Q: The target is a DUF7907 domain-containing protein, or possibly one domain of it: MRFTVFVTAALAAFTMSVEAVRNLQKFKVQTKVIEGNRKFDGLWASLYHTGAGTADVYFHNNRTAAFSAFLNHTQFQWVYTGVSQIPYALNLQYQTYAAWGPLEVSPGYGSDYYGKGFVFKNGNQIVDKFEEWTGWLVCDWWHQVPQLFWTQIGAKVKVIPSCAKVQLIART

The starting design is a 66-residue minibinder: METETFVFPANKNGFALARKGDKLFVYSGRDRQWRESDEEKARKLMKEIGEEEIFEEFLEFVEEAQ

In silico complex, binder last:
């Protein structure tokens, strides 16, 4: 009962989003290291399901297996598994005590502050115009795969050997 | 700035360390939570997970960044 209205509205929005996704230029996301461990350079992004319909962005060496993504207006969205007609939207998660935060990729639209503002810079670099976003960070993580994080304004981040600051590059 | 945060980002065991003012925090990626700690408790945790070198590098980072 509590999710019946949301499911119906989400399905209608997903149906409209699926049609819009088919018309948008799709790309795969590749890392370009700007600071830190170069083992994270040239990696390709996919989604790692984390339960409850959400996912993390992780990286690997296989372009063919990489998930397709697109910018829907200012939302950073993904085609998950190829069988889903529902796009997944990336949202930043703010961390009060940290200079960096995790992401949540979930079905539907991005939230007003943390799921919007994604644009191309210098042709194919994906950035966020949200004032608290300062960059992308990739780190080895507890799933033993590199995972995407974002850096938050106002704090210093040491780039240790298990991490790198990266650009995200849209490749067609 | 009075509340400048010094953050040591993620490691392969899913822990992170932060210093904000005179307080120390430990992040658990499994719990997706920051918890307030102190040098003695955080050092013990890092030793228990085999990451004491990371903790010492964090302390040096905080001191250098002041």
């Amino acid at each position: 009962m509590r999710f019946t209205v949301f499911v119906t509205a989400a399905l209608a929005a997903f149906t409209m989003s699926v049609e819009a996704v088919r018309n948008l230029q799709k790309f795969k996301v590749q890392t370009k290291v700007i600071e830190g461990n170069r083992k994270f350079d040239g990696l390709w992004a996919s989604l790692y399901h984390t339960g409850a319909g959400t996912a993390d962005v992780y990286f690997h060496n296989n372009r063919t297996a990489a998930f397709s993504a697109f910018l829907n207006h200012t939302q950073f969205q993904w085609v998950y598994t190829g069988v889903s007609q529902i796009p997944y939207a990336l949202n930043l998660q703010y961390q009060t005590y940290a200079a960096w935060g995790p992401l949540e990729v979930s079905p539907g639209y991005g939230s007003d502050y943390y799921g919007k503002g994604f644009v191309f810079k210098n042709g194919n670099q994906i950035v966020d115009k949200f004032e608290e976003w300062t960059g992308w960070l990739v780190c080895d993580w507890w799933h033993q795969v590199p995972q995407l994080f974002w850096t938050q304004i106002g704090a210093k981040v040491k780039v240790i050997p298990s991490c790198a600051k990266v650009q995200l590059i849209a490749r067609t | 700035m009075e509340t400048e945060t010094f953050v040591f980002p993620a490691n392969k065991n899913g822990f992170a360390l932060a210093r904000k003012g005179d307080k120390l925090f430990v992040y658990s990626g499994r719990d997706r939570q920051w918890r307030e700690s102190d040098e003695e408790k955080a050092r013990k945790l890092m030793k228990e997970i085999g990451e004491e070198e990371i903790f010492e590098e964090f302390l040096e980072f905080v001191e250098e960044a002041q």

What is the site like?

A: It combines target strand residues, including C139, W141, K156 and V157, with loop residues such as Y97, W100, K158 and I160. All structures and binding outcomes here are computational estimates, not measurements. The starting binder has no reliably predicted position on the target.

Q: Trial 1 makes the binder substitutions A10P+K20R+F25W+R32L. What happens?

A: It comes out behind the start in the prediction. Proline can disrupt a strand by removing a backbone hydrogen-bond donor, but no dependable contacts support that explanation.

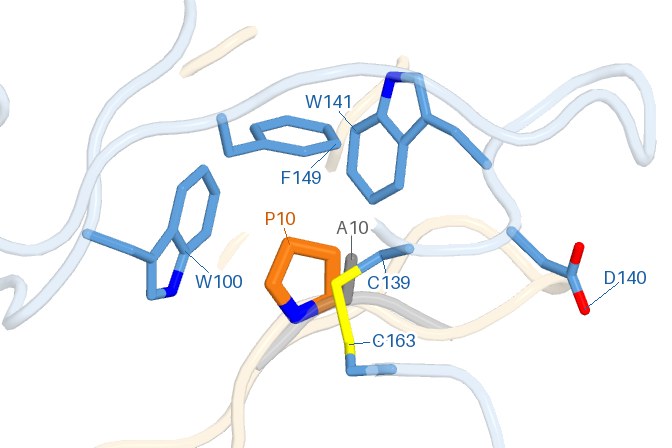
A10P near target W100, C139 and W141, with the old side chain gray, the new one orange and target residues blue. Only one of the repeated predictions is pictured each time, with dashes for its possible hydrogen bonds; the text counts only contacts that most of the models share.

Q: What about trial 2, A10I+K12L+F25L+W34T?

A: This set is expected to reduce affinity. The binder's third and fourth strands each lose an aromatic side chain, and its placement stays uncertain.

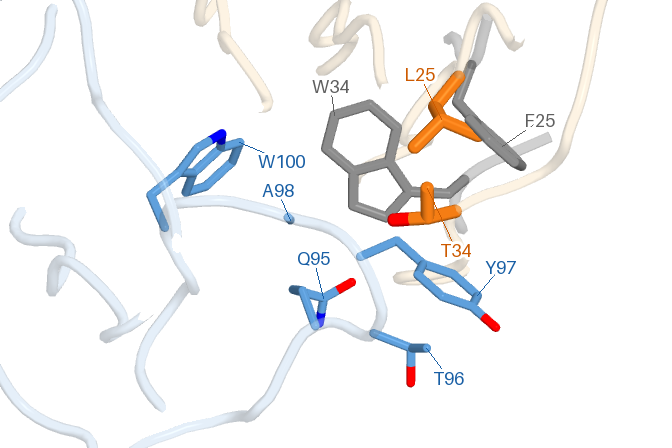
W34T+F25L beside target Q95, Y97 and W100.

Q: And trial 3, V7N+Y27W+W34V+F61Y?

A: It also falls behind in the prediction. The first strand trades a hydrophobic side chain for a polar one while three aromatic positions change, so the cause is unresolved.

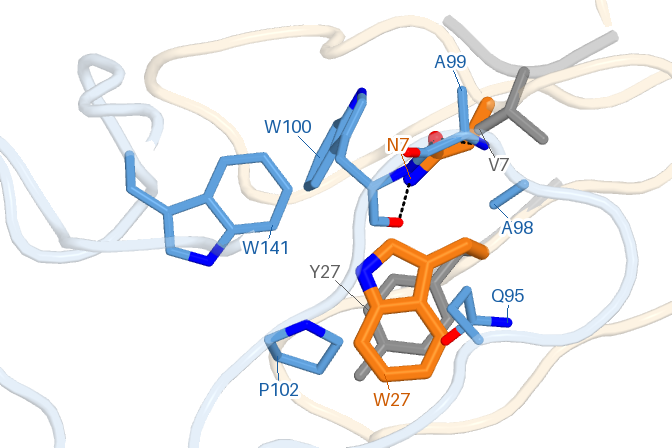
V7N+Y27W near target W100 and W141, with the old binder overlaid on the new pose.

Q: Trial 4 changes the second strand with G14S+F15N. How does it fare?

A: Lower affinity is expected. A flexible glycine and an aromatic residue give way to small polar ones, with no trustworthy interface to interpret.

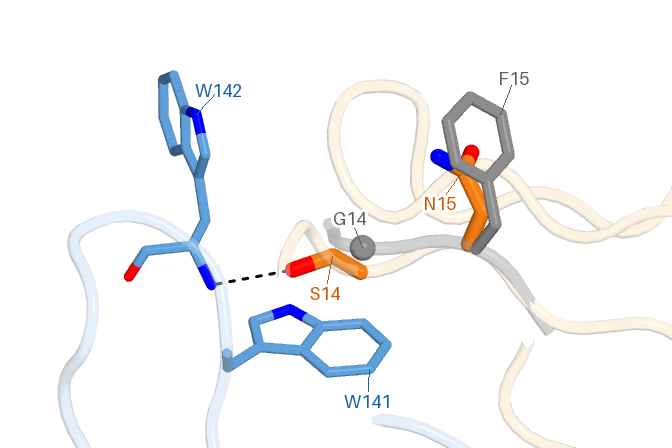
G14S+F15N beside target W141 and W142.

Q: What does K12Y+A16G do in trial 5?

A: It comes out about level in the prediction. Removing a loop charge and a strand methyl group leaves the docking unsettled, and neither substitution is kept.

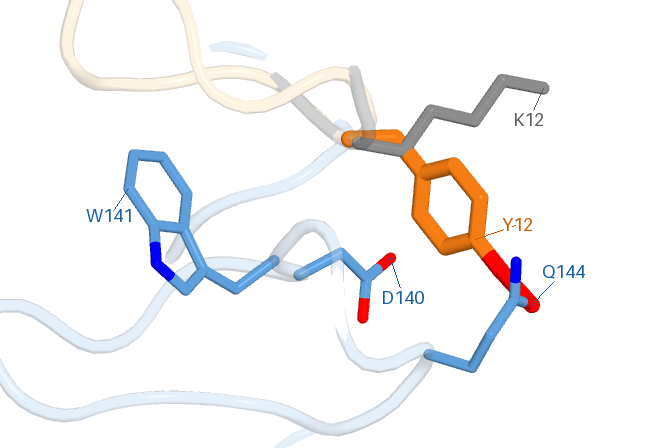
K12Y near target D140, W141 and Q144.

Q: How about trial 6, A10Y+F25E?

A: The prediction puts it behind. The first strand gains a ring and the third exchanges one for a negative charge, without establishing a binding position.

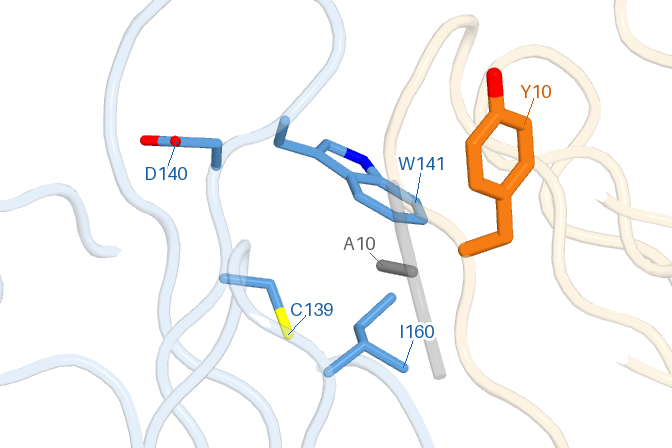
A10Y beside target C139, W141 and I160.

Q: What follows from G14W+W34I in trial 7?

A: The pair is expected to reduce affinity. Tryptophan needs far more room than glycine, so crowding is conceivable, but losing the fourth strand's tryptophan could matter too.

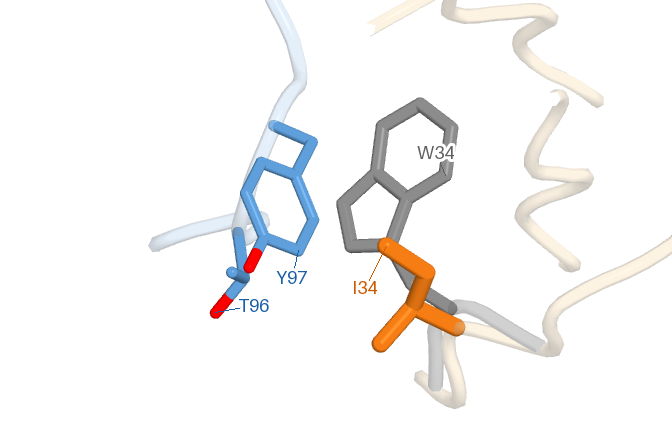
W34I near target T96 and Y97, with the old binder overlaid on the new pose.

Q: Trial 8 is T5L+V7P+A10T+R32D. Where does it land?

A: Behind the start in the prediction. Proline may distort the first strand, though four simultaneous changes and uncertain docking prevent assigning blame.

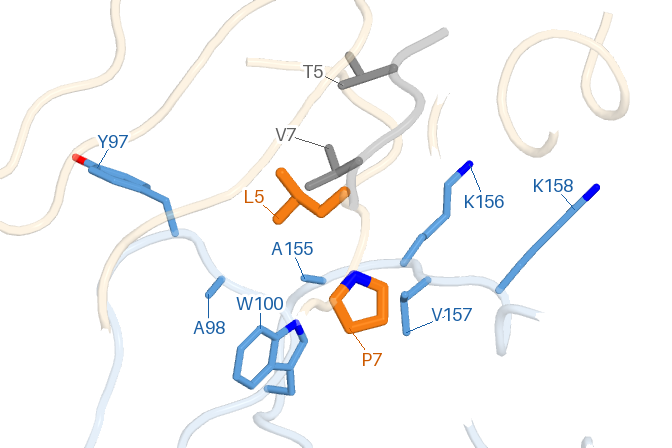
V7P+T5L near target W100 and V157, with the old binder overlaid on the new pose.

Q: And F25M+A65Q in trial 9?

A: Expected affinity is essentially unchanged. Methionine keeps the strand position hydrophobic and glutamine suits a helix, but no convincing interface emerges. Neither is retained.

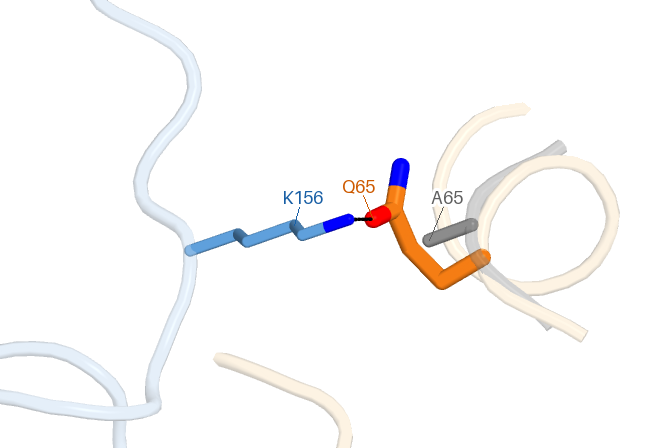
A65Q near target K156, with the old binder overlaid on the new pose.

Q: What comes of trial 10, E4L+F61I?

A: It comes out behind in the prediction. The second helix receives isoleucine, whose branching near the backbone generally suits strands better, though no reliable contacts explain the result.

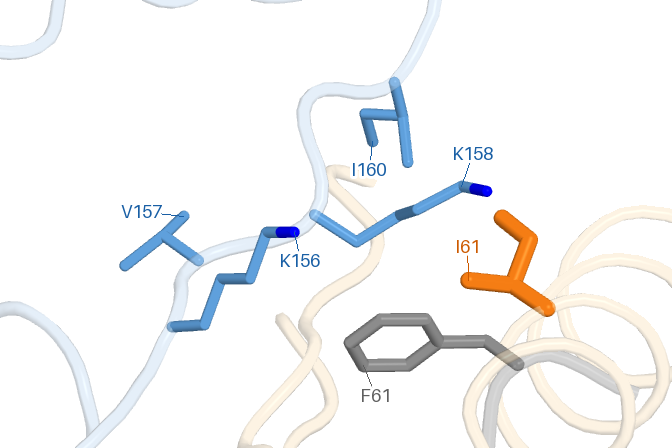
F61I beside target K156, V157 and K158.

Q: Trial 11 introduces A10F+G29F. What is the effect?

A: Affinity is expected to drop. Two tiny residues, in a strand and a loop, become bulky hydrophobic ones without giving the binder a definite placement.

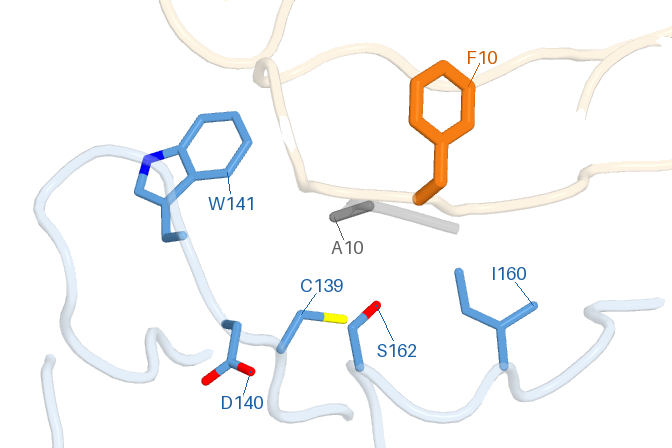
A10F near target C139, W141 and I160.

Q: How does trial 12, F25Y+Y27I, compare?

A: It trails in the prediction. The third strand gains a hydroxyl at one position and loses a ring at another, with contacts too uncertain to interpret.

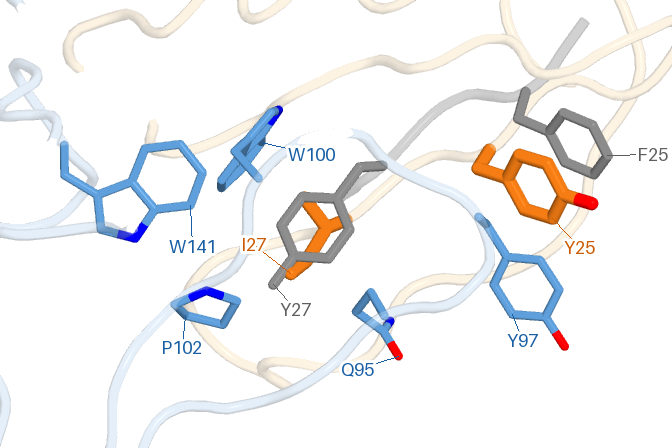
Y27I+F25Y beside target Y97, W100 and W141.

Q: And trial 13, E4F+F8N?

A: This is expected to reduce affinity. Effectively moving a phenylalanine along the first strand leaves the docking unresolved, and the start remains the working design.

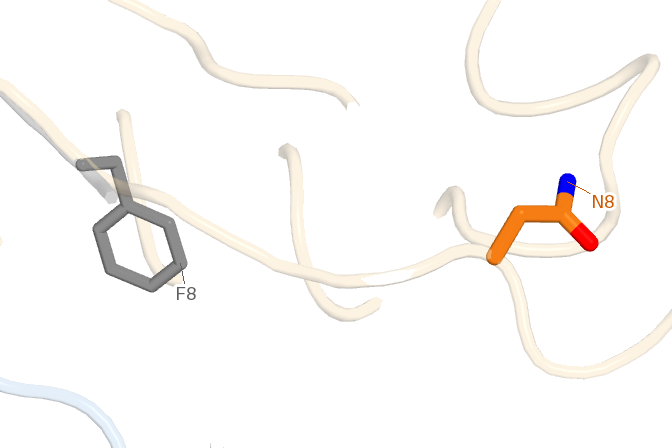
F8N with the old binder overlaid on the new pose and no target residue close enough to draw.

Q: Trial 14 brings V7I+F61W. What happens?

A: It comes out ahead in the prediction and becomes the working design. Where neither old residue had dependable contacts, binder I7 in the first strand now rests against target W100 and C163. Binder W61, in the second helix, lies against target K156, V157 and K158.

Both substitutions enlarge an already hydrophobic side chain. Isoleucine plausibly fills more space beside the target's tryptophan, while the broad indole of binder W61 can cover valine and the hydrocarbon stems of lysines. Their individual contributions are not separated.

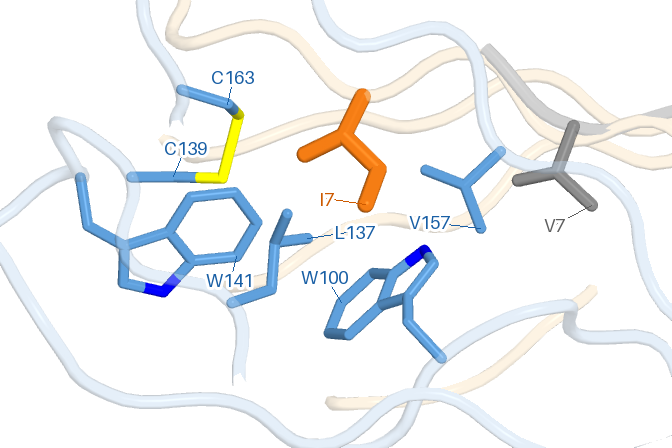
V7I near target W100, W141 and C163, with the old binder overlaid on the new pose.

Q: What does trial 15, T5I+F6M, do to that design?

A: It is expected to enhance affinity greatly, and both substitutions carry forward. Their partners stay the same. Binder I5, like threonine before it, touches target A99 and W100 and forms backbone hydrogen bonds with the backbone of target K156 and K158. Binder M6 replaces phenylalanine against target K158 and I160.

Elsewhere, binder T3 now meets target A98, and binder I7 reaches target C139 and W141. A nonpolar, strand-favoring isoleucine and a flexible methionine may together let the whole strand sit more snugly.

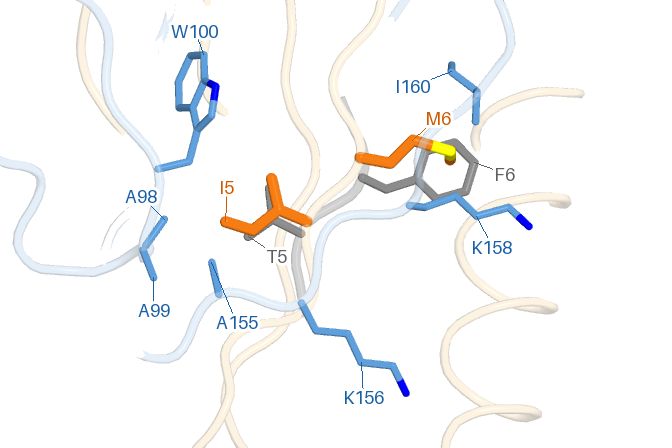
T5I+F6M beside target A99, W100, K158 and I160.

Q: How does I5L+E57Q fare in trial 16?

A: It comes out far behind in the prediction and is dropped. Binder L5 keeps target A99 and gains A155, but loses W100 and the backbone bond to K158. Binder T3 loses its contact with target A98 and its backbone bonds to G154 and K156. In the second helix, binder E57 only grazes target K158 and I160, and Q57 has no consistent partner.

Binder F8, P9 and Y27 gain contacts with target I160, C163 and P102, respectively, apparently without compensating. Frayed strand pairing could explain the decline, as could removing a negative charge near a lysine.

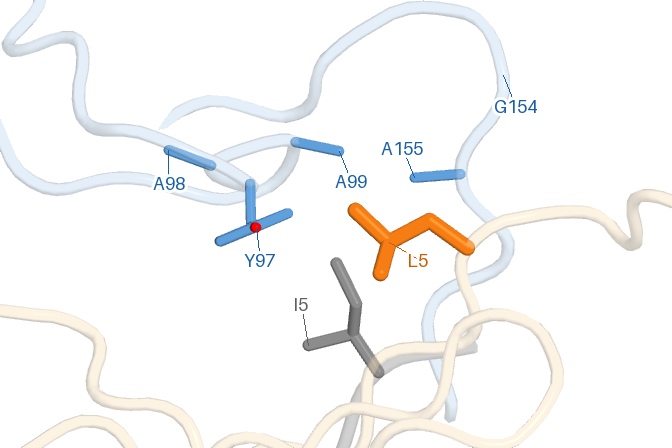
I5L near target A99 and A155, with the old binder overlaid on the new pose.

Q: Trial 17 combines E4Y+I5L+N11G+F15Y. What is the result?

A: The prediction puts it ahead, making it the working design. Binder Y4 lies against target K156, as the glutamate does before substitution. Binder L5 exchanges target A99 for A155 and V157, this time preserving W100 and the backbone bonds to K156 and K158. Leucine is therefore tolerated here in at least one context.

In the binder's loop, N11 has no lasting contact, whereas the backbone of G11 hydrogen-bonds to target Q144, perhaps because glycine bends more freely. Binder Y15, like F15, only brushes target W141. No single substitution can claim the gain.

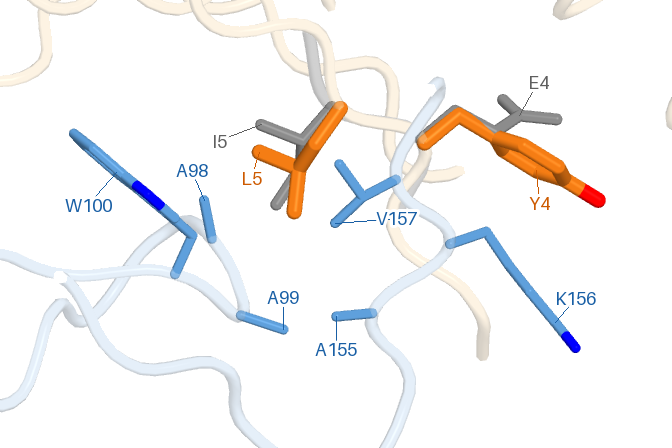
I5L+E4Y beside target W100, A155, K156 and V157.

Q: And trial 18, G11D+Y15F+F25M+Y27D?

A: It is expected to reduce affinity sharply and is not kept. The binder can no longer be placed reliably. In the working design, binder G11 bonds to target Q144, Y15 skims target W141, F25 meets target Y97, and Y27 nestles against target W100 and W141.

Putting a charged aspartate beside those tryptophans is plausibly costly, as is restricting the loop or removing the ring beside target Y97. The trial cannot distinguish these explanations.

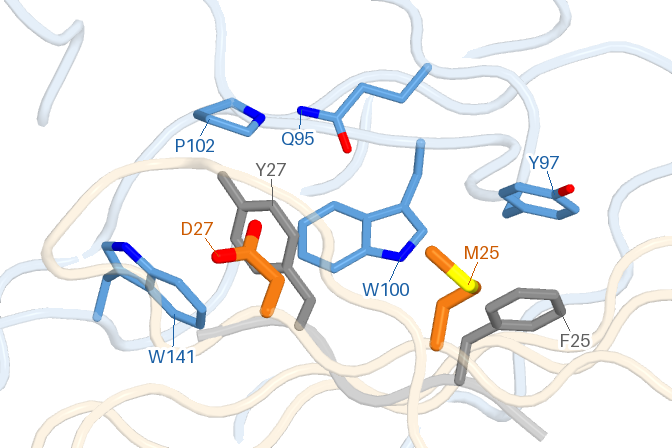
Y27D+F25M near target Y97, W100 and W141.

Q: Which design is best overall?

A: The design from trial 17, far ahead of the start in the prediction and with a confidently modelled interface. It carries E4Y+T5L+F6M+V7I+N11G+F15Y+F61W.

Its sequence is: METYLMIFPAGKNGYALARKGDKLFVYSGRDRQWRESDEEKARKLMKEIGEEEIFEEFLEWVEEAQ

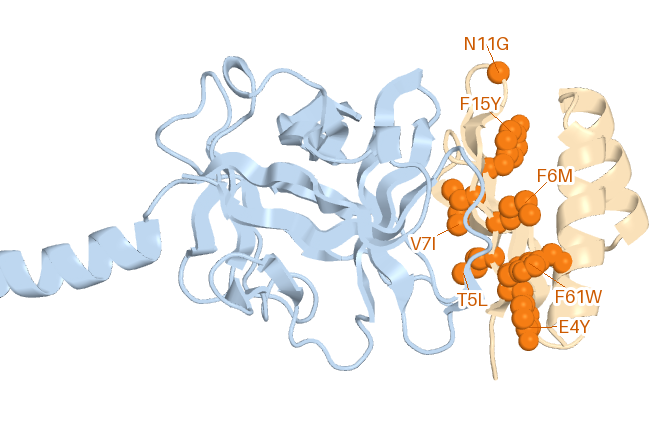
The final complex, with the target pale blue, the binder pale orange and side chains that differ from the start as orange spheres.

Q: What does this target want from a binder?

A: The predictions favor a first strand whose backbone pairs with target G154, K156 and K158 through binder positions 3 and 5. Hydrophobic side chains accompany that pairing: isoleucine or, depending on context, leucine at 5, methionine at 6, and isoleucine at 7 against target W100, C139, W141 and C163.

Around that strand, the favored design has tryptophan at 61 over target K156 to K158, glycine at 11 beside target Q144, and a salt bridge from binder E2 to target K156, which no trial tests. Binder aromatics F25, Y27 and W34 together cover target Y97, W100 and W141.

The predictions argue against loosening the strand pairing, putting proline in the first strand, or replacing those aromatics with small or charged residues, although each caution rests on substitutions made in combination.